# Antibody Fv mutations at the interface with KhpA

The target was the bacterial RNA-binding protein KhpA: MVTMEEELIAYIARALVDRPGEVTVTKSPGEGLEILQLRVASEDVGKVIGKHGRIARALRTLLSASAHASQTRYALEIID

The starting Fv, numbered sequentially along each chain, was: VH: DVQLQESGPGLVKPSQSLSLTCSVTGYSITSRGFWNWIRQFPGNKLEWMGYISFNGLTDYNPSLKNRVSITRDTSKNQFFLKLNSVTAEDTARYYCTRRSSALEYWGQGTLVTVSA VL: DIVMTQSQKFMSTSVGDRVSITCKASQNVLYQLAWYQQKPGQSPKLLIYSALVRHTGVPDRFTGSGSGTDFTLTINNMKSEDLADYFCQQRWEYPYTFGAGTKLELK

In silico complex, binder last:
């Protein structure tokens, strides 16, 4: 079952990249912290990280705000 | 099996440029990853200097005040550090690294001394 | 730039002890925090990423805790091979910055 947080990150990433069909978000197994792994086409990695990491930071902020309501701890890793 | 190895002159005179090479084996620098330079000063302080990405994009530590550039030669699977206008304060051990998610590889580091 | 503060530069410890090394970020970095171990003559080695997650091959006596601005690396049942320098690094925003390090020494 795909969580709302996975869908949120995938939706935003697909809007940012040139190859939205290659966007995947998976959860890594964890204890007390869920790691969302964002994968995009290799040429799109810069688009989800952004200059000085600003896009990645925005994604993490949104994820943190969304996860607060669900009472789940999430961290985002952009697979590069 | 990915390996990184730094090389370059160990002694540089003040006001000159420091140039280092990172030679990468076991993985193409154009496949994925961020290819970084990090230095460690006497007293153990670590400083991220910048990266060149697998697709050639760069980002640099603003503390280096535009003295730094990172380039690559994809045909040799190498990336390079150039630091201009060096002073004794640039004496450090210089590491090249590959950062990718939870995987991280470091070279052995090379000592560069800036002295007259 | 985000300043990472490790308030203890040196810590004296004994084999078998529980040791806690702290790191404070000057602003909220969520879970974007890594811990490194560096032994003499070696390059740093990643121990913990995302504040809580052990890197592959790291013994389970190493645990990370905290989020936001306050982070702790705990070594349970300290062993002689754990005598090293320990650094935290924030990965929230570039430039990624490190703490000044904490050196573990024998009493």
């Amino acid at each position: 079952m795909v969580t709302m947080e996975e869908e949120l990150i995938a939706y935003i990433a697909r809007a940012l990249v040139d190859r939205p069909g290659e966007v995947t978000v998976t959860k890594s197994p964890g204890e007390g912290l869920e790691i969302l792994q964002l994968r995009v086409a290799s040429e799109d990695v810069g688009k989800v990280i952004g200059k000085h990491g600003r896009i990645a930071r925005a994604l993490r902020t949104l994820l943190s705000a969304s996860a607060h309501a669900s009472q789940t701890r999430y961290a985002l890793e952009i697979i590069d | 099996d990915v390996q990184l190895q730094e090389s370059g002159p160990g002694l540089v005179k003040p006001s000159q440029s420091l140039s280092l090479t990172c030679s990468v084996t076991g993985y193409s620098i154009t496949s994925r990853g961020f290819w970084n330079w990090i230095r460690q000063f006497p007293g153990n302080k670590l400083e991220w200097m910048g990266y060149i990405s697998f697709n050639g994009l760069t980002d640099y530590n603003p503390s280096l005040k535009n003295r730094v550039s990172i380039t690559r030669d994809t045909s040799k699977n190498q990336f390079f550090l150039k630091l201009n206008s060096v002073t004794a304060e640039d004496t450090a051990r210089y590491y090249c690294t590959r950062r990718s998610s939870a995987l991280e590889y470091w070279g052995q580091g090379t000592l560069v001394t800036v002295s007259a | 730039d985000i300043v990472m503060t490790q308030s203890q530069k040196f810590m004296s410890t004994s084999v078998g002890d529980r040791v806690s090394i702290t790191c404070k970020a000057s602003q909220n970095v969520l879970y974007q925090l890594a811990w490194y171990q560096q032994k003499p003559g070696q390059s740093p080695k990643l121990l913990i990423y995302s504040a809580l997650v052990r890197h592959t091959g790291v013994p389970d006596r190493f645990t990370g805790s905290g989020s936001g601005t306050d982070f702790t690396l705990t070594i349970n049942n300290m062993k002689s091979e754990d005598l090293a320098d320990y650094f935290c690094q924030q990965r929230w925003e570039y430039p990624y910055t490190f703490g000044a390090g904490t050196k573990l020494e024998l009493k």

All structures and binding outcomes described here were computed by a model, and none was measured.

## The CDR-H1 edge and the CDR2 loops

The first trial made VH Ser31Glu, at a CDR-H1 serine with no steady target contact. Predicted binding was essentially unchanged, and the starting design remained the reference, the best design so far. The glutamate found no partner either, and VH Arg32 lost a hydrogen bond to the backbone of target Ile79 at no evident cost.

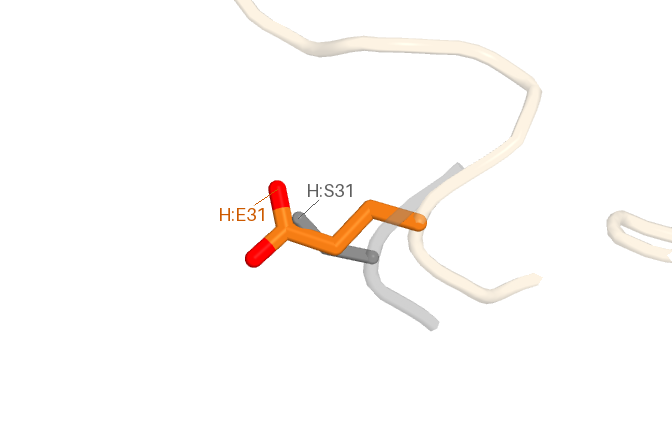
VH Ser31Glu, with the old side chain gray and the new one orange; target residues, blue in close-ups, are too distant to appear here. Dashes in these pictures mark polar contacts in a single prediction; the discussion ignores those that don't recur across predictions.

The second trial combined VH Asn55Arg with VL Ser50Phe/Trp92Met. The asparagine had grazed target Ser42, the serine had hydrogen-bonded to target Glu77, and the tryptophan had rested on target Arg57 and Arg60. The combination came out ahead in the prediction and became the reference. VL Phe50 covered the target's strand residues Ile35, Ala75, Leu76 and Glu77, VH Arg55 reached target Glu43, and VL Met92 retained the contact with target Arg57. A ring on a largely nonpolar patch and a positive charge near a glutamate were both plausible gains, but neither was isolated.

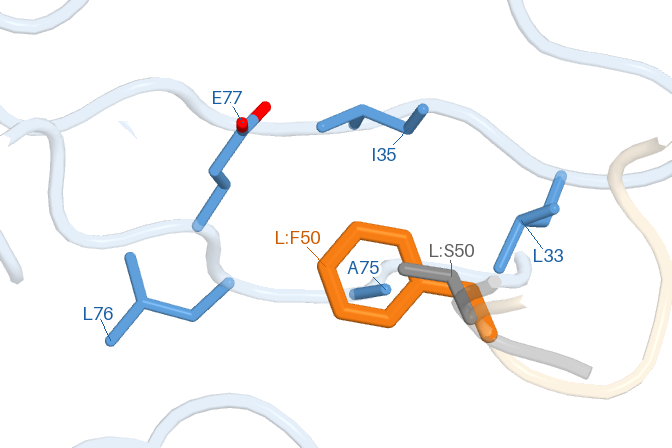
VL Ser50Phe with target Leu33, Ile35, Ala75, Leu76 and Glu77.

VL Leu52Phe next replaced a CDR-L2 leucine that lay against the target loop at Gly32 and Leu33. Predicted binding was much weaker, and the leucine was kept. The phenylalanine touched target Glu31 and Leu33, while VL Arg54 lost its backbone hydrogen bond to target Glu31. The larger, rigid ring probably fitted this loop poorly.

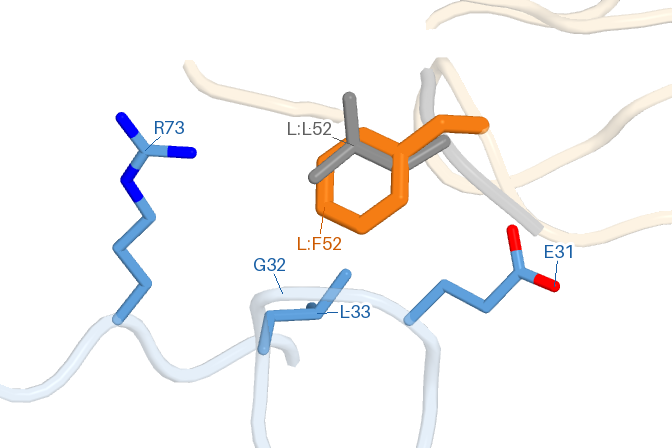
VL Leu52Phe with target Glu31, Gly32, Leu33 and Arg73.

## CDR-L3 and the surroundings of target His52

VL Arg91Gln changed a residue in marginal contact with target Arg60. The predicted effect was positive, and the mutation entered the reference. Glutamine was just as peripheral, so the contacts did not explain the gain. Removing a positive charge near the target's arginine may have eased repulsion.

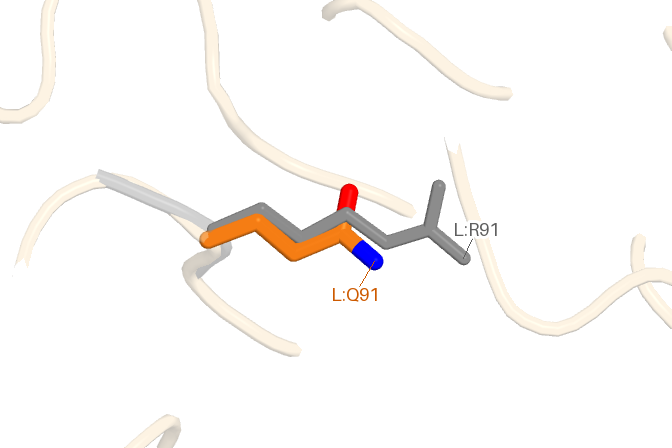
VL Arg91Gln, with no target residue near enough to be drawn.

The fifth trial paired VH Arg32Pro with VL Tyr94Gly, replacing side chains that touched target Asp80 and His52, respectively. The pair was predicted to weaken binding and was dropped. Proline still met target Asp80, and glycine formed a main-chain hydrogen bond with target His52. Although other contacts appeared, VH Phe34 parted from target Asp80 and VH Arg55 from target Glu43. Either a constrained CDR-H1 or the missing tyrosine ring could have been responsible.

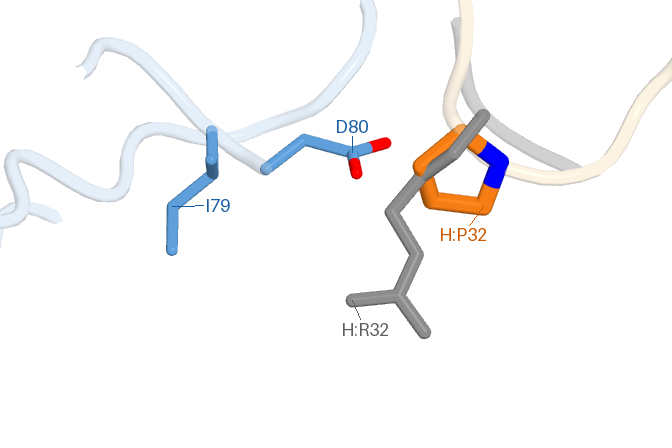
VH Arg32Pro with target Ile79 and Asp80.

VL Tyr94Asn then altered only the tyrosine beside target His52. This variant fell far behind the reference in the prediction. Asparagine still touched the histidine, but VH Asp59 lost its hydrogen bond to that residue's backbone. The aromatic ring may have helped hold the target loop where both binder chains could engage it.

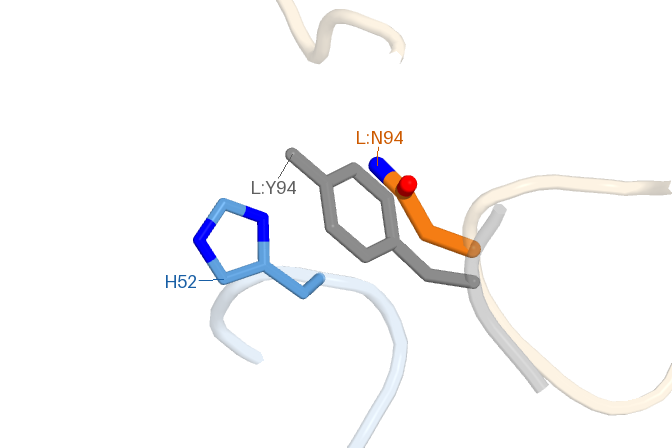
VL Tyr94Asn with target His52.

VH Asp59Glu/Arg99Asn was tried together with VL Leu52Arg. The aspartate had hydrogen-bonded to target His52, the arginine had brushed target Asp80, and the leucine had adjoined target Gly32 and Leu33. The mutations were predicted to destabilize the complex greatly, and none was retained. VH Glu59 preserved the hydrogen bonds and VH Asn99 stayed peripheral, whereas VL Arg52 brought its positive charge close to target Arg73. Repulsion there was a plausible cause, although the VH mutations could not be excluded.

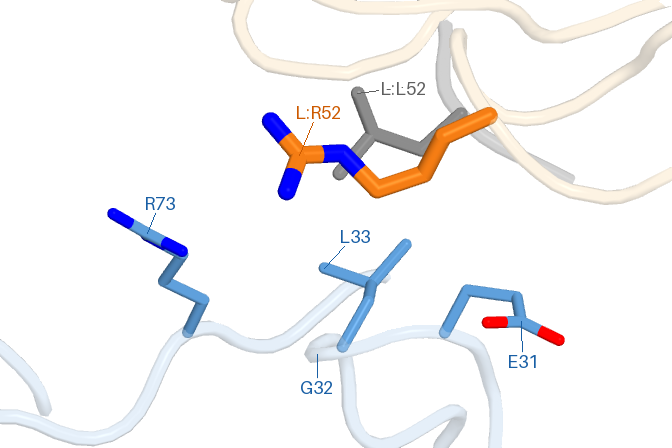
VL Leu52Arg with target Glu31, Gly32, Leu33 and Arg73.

## The target's C-terminus and neighboring surfaces

VH Phe34Arg replaced a ring that lay against target Ile49 and Asp80. Predicted binding was stronger, making this variant the reference. The arginine only skimmed target Ile49, so direct contacts offered no explanation at this stage. Attraction toward the acidic target Asp80 may have outweighed the lost packing.

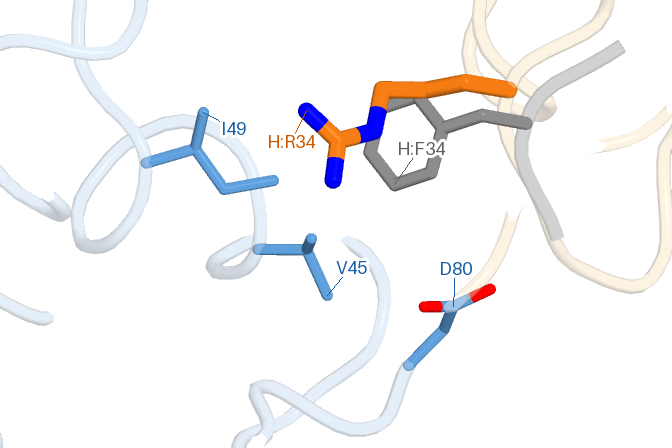
VH Phe34Arg with target Val45, Ile49 and Asp80.

In VH Arg32Tyr, the outgoing arginine had contacted target Asp80. The predicted effect was strongly negative, and the reference stood. In an altered pose, the tyrosine hydrogen-bonded to target Glu77 and leaned on Ile79, while VH Phe54 and Arg55 lost their contacts with the target helix at Ser42, Glu43 and Val45. The new interactions apparently came at the expense of more valuable ones.

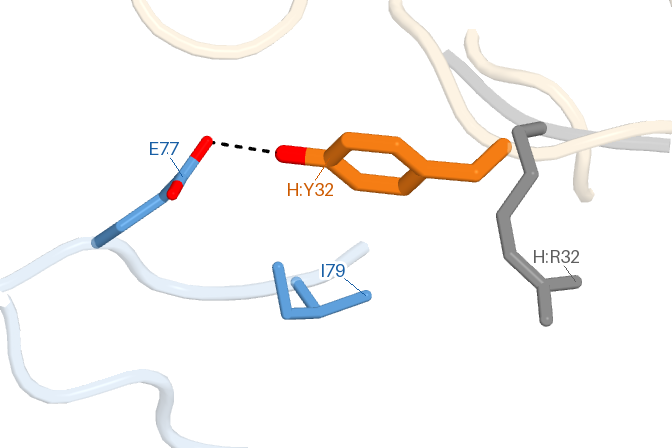
VH Arg32Tyr with target Glu77 and Ile79, the old binder overlaid on the new pose.

The tenth trial restored two starting residues through VH Arg55Asn and VL Phe50Ser. The arginine had touched target Glu43, and the phenylalanine target Ile35, Ala75 and Glu77. Predicted binding became far weaker, so the reversions were discarded. Asparagine had no steady partner, and serine scarcely reached the strand surface. At least one of the larger side chains therefore appeared important, although their shares remained unresolved.

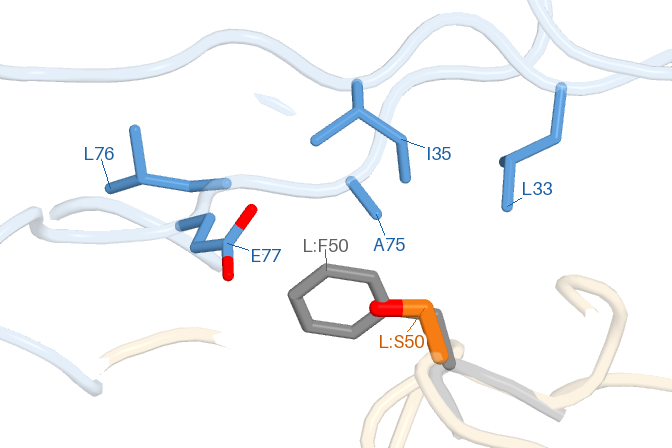
VL Phe50Ser with target Leu33, Ile35, Ala75, Leu76 and Glu77.

VH Arg32His again replaced the arginine next to target Asp80. It came out about level in the prediction, leaving the reference unchanged. Histidine kept the contact and added a hydrogen bond to the aspartate's backbone, suggesting that arginine itself was not required here.

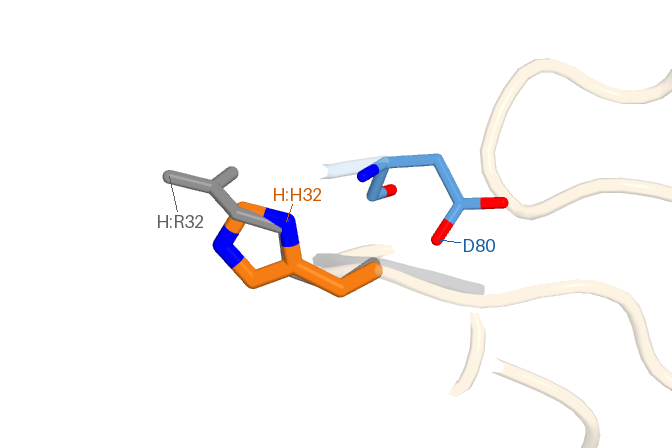
VH Arg32His with target Asp80.

## CDR-H2, CDR-L2 and adjoining loops

The twelfth trial joined VH Phe54Val to VL Tyr94Gly/Tyr96Phe. VH Phe54 had spanned target Ser42, Val45 and Asp80, VL Tyr94 had contacted target His52, and VL Tyr96 had grazed target His52 and Gly53. The variant came out behind in the prediction and was set aside. Valine kept only a faint contact with target Asp80, and VL Phe96 had no steady partner. The glycine again hydrogen-bonded to the backbone of target His52, but VH Asp59 ceased to. Lost aromatic packing at VH 54 or VL 94 was a likely cause.

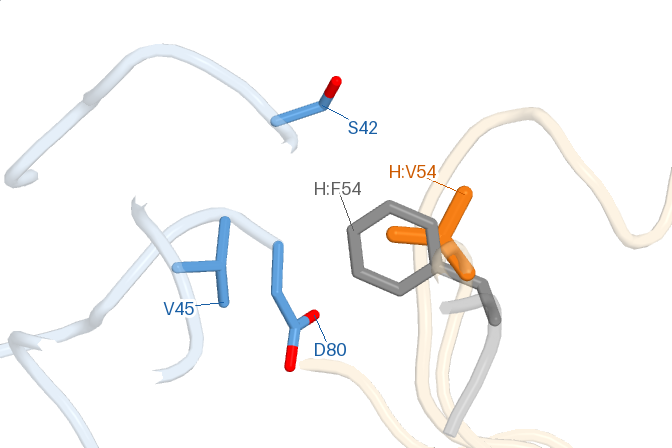
VH Phe54Val with target Ser42, Val45 and Asp80.

VH Gly33Glu was then combined with VL Leu52Phe. The glycine had lightly touched target Asp80, and the leucine had sat against target Gly32 and Leu33. Predicted binding was much weaker, and neither mutation was kept. The model could not place this Fv reliably, so its contacts could not be interpreted. VL Leu52Phe had been very unfavorable alone and may have sufficed.

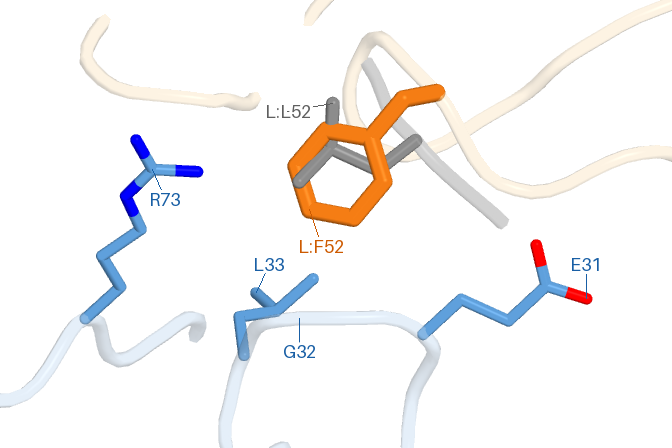
VL Leu52Phe in the double mutant, with target Glu31, Gly32, Leu33 and Arg73.

VH Arg34Phe/Arg55Gly removed two arginines, the first just reaching target Ile49 and the second lying against target Glu43. The predicted effect was negative, and both arginines stayed. Phenylalanine regained its packing with target Ile49, but glycine made no steady contact, and VL Gln32 lost its hydrogen bond to target Arg60. The result was consistent with a preference for positive charge near target Glu43 and Asp80.

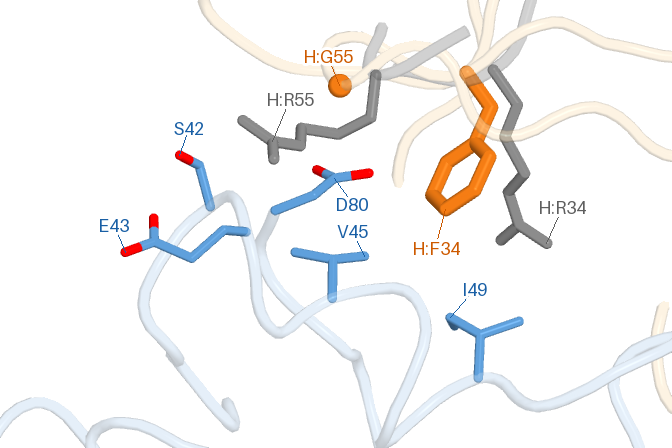
VH Arg34Phe/Arg55Gly with target Ser42, Glu43, Val45, Ile49 and Asp80.

VL Val53Phe enlarged a residue in loose contact with target Glu31, Leu33 and Ile35. It was predicted to weaken binding severely and was not carried forward. The ring settled against target Gly30, Leu33 and Ile35, but neighboring VL Leu52 lost contact with target Gly32. As at VL 52, added bulk probably disturbed the fit against this target loop.

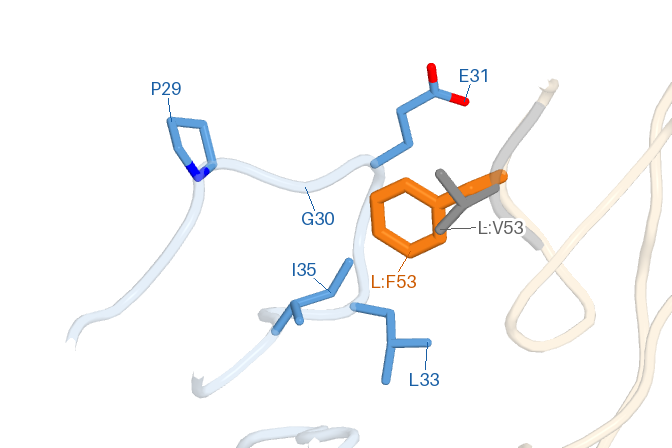
VL Val53Phe with target Pro29, Gly30, Glu31, Leu33 and Ile35.

## The CDR1 loops at target Asp80 and Arg60

VH Arg32Gly was paired with VL Gln32Glu. The arginine had rested against target Asp80, and the glutamine had hydrogen-bonded to target Arg60. The pair was predicted to stabilize the complex and joined the reference. VL Glu32 formed a salt bridge with target Arg60, while VH Gly32 hardly reached target Asp80. Elsewhere, VH Arg55 gained contact with target Ser42, and VL Glu93 lost its packing against target Arg57. The new charge pair was a likely contributor, although the glycine could also have helped.

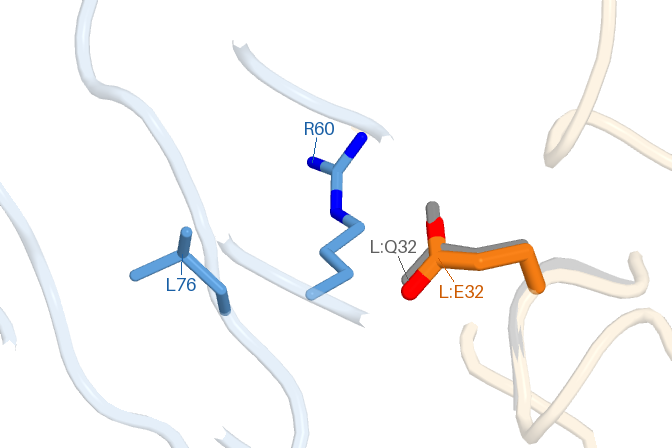
VL Gln32Glu with target Arg60 and Leu76.

## The interface as a whole

The best design overall carried VH Arg32Gly/Phe34Arg/Asn55Arg and VL Gln32Glu/Ser50Phe/Arg91Gln/Trp92Met. Its predicted binding was far stronger than that of the starting Fv, and its interface was modelled with confidence.

Its sequence was: VH: DVQLQESGPGLVKPSQSLSLTCSVTGYSITSGGRWNWIRQFPGNKLEWMGYISFRGLTDYNPSLKNRVSITRDTSKNQFFLKLNSVTAEDTARYYCTRRSSALEYWGQGTLVTVSA VL: DIVMTQSQKFMSTSVGDRVSITCKASQNVLYELAWYQQKPGQSPKLLIYFALVRHTGVPDRFTGSGSGTDFTLTINNMKSEDLADYFCQQQMEYPYTFGAGTKLELK

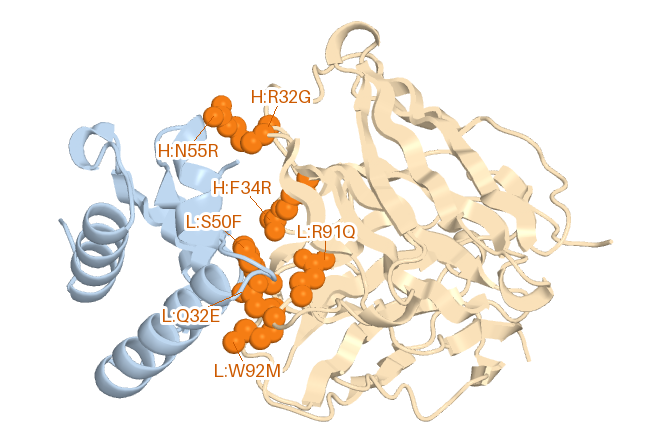
The final complex, with KhpA pale blue, the Fv pale orange and side chains that differ from the start as orange spheres.

The predictions favored a binder that complemented the target's charges. At the basic helix, this meant acidic side chains, with VL Glu32 and Glu93 forming salt bridges to target Arg60 and Arg57, and neutral glutamine at VL 91. The acidic regions suited arginine: in the final model, VH Arg34 formed a salt bridge with target Asp80, VL Arg54 did so with target Glu31, and VH Arg55 lay against target Glu43.

The favored design also placed aromatic rings at particular sites: VL Phe50 on the target strands around Ile35 and Ala75, VH Phe54 by target Val45, and VL Tyr94 against target His52, to which VH Asp59 hydrogen-bonded. Of these rings, only VL Tyr94 was tested alone.

The predictions argued against phenylalanine at VL 52 or VL 53, where leucine and valine fared much better, and against a small residue at VL 94 or positive charge beside the target's arginines. VH 32 tolerated histidine and, in combination, glycine, but tyrosine there was strongly disfavored despite its new contacts.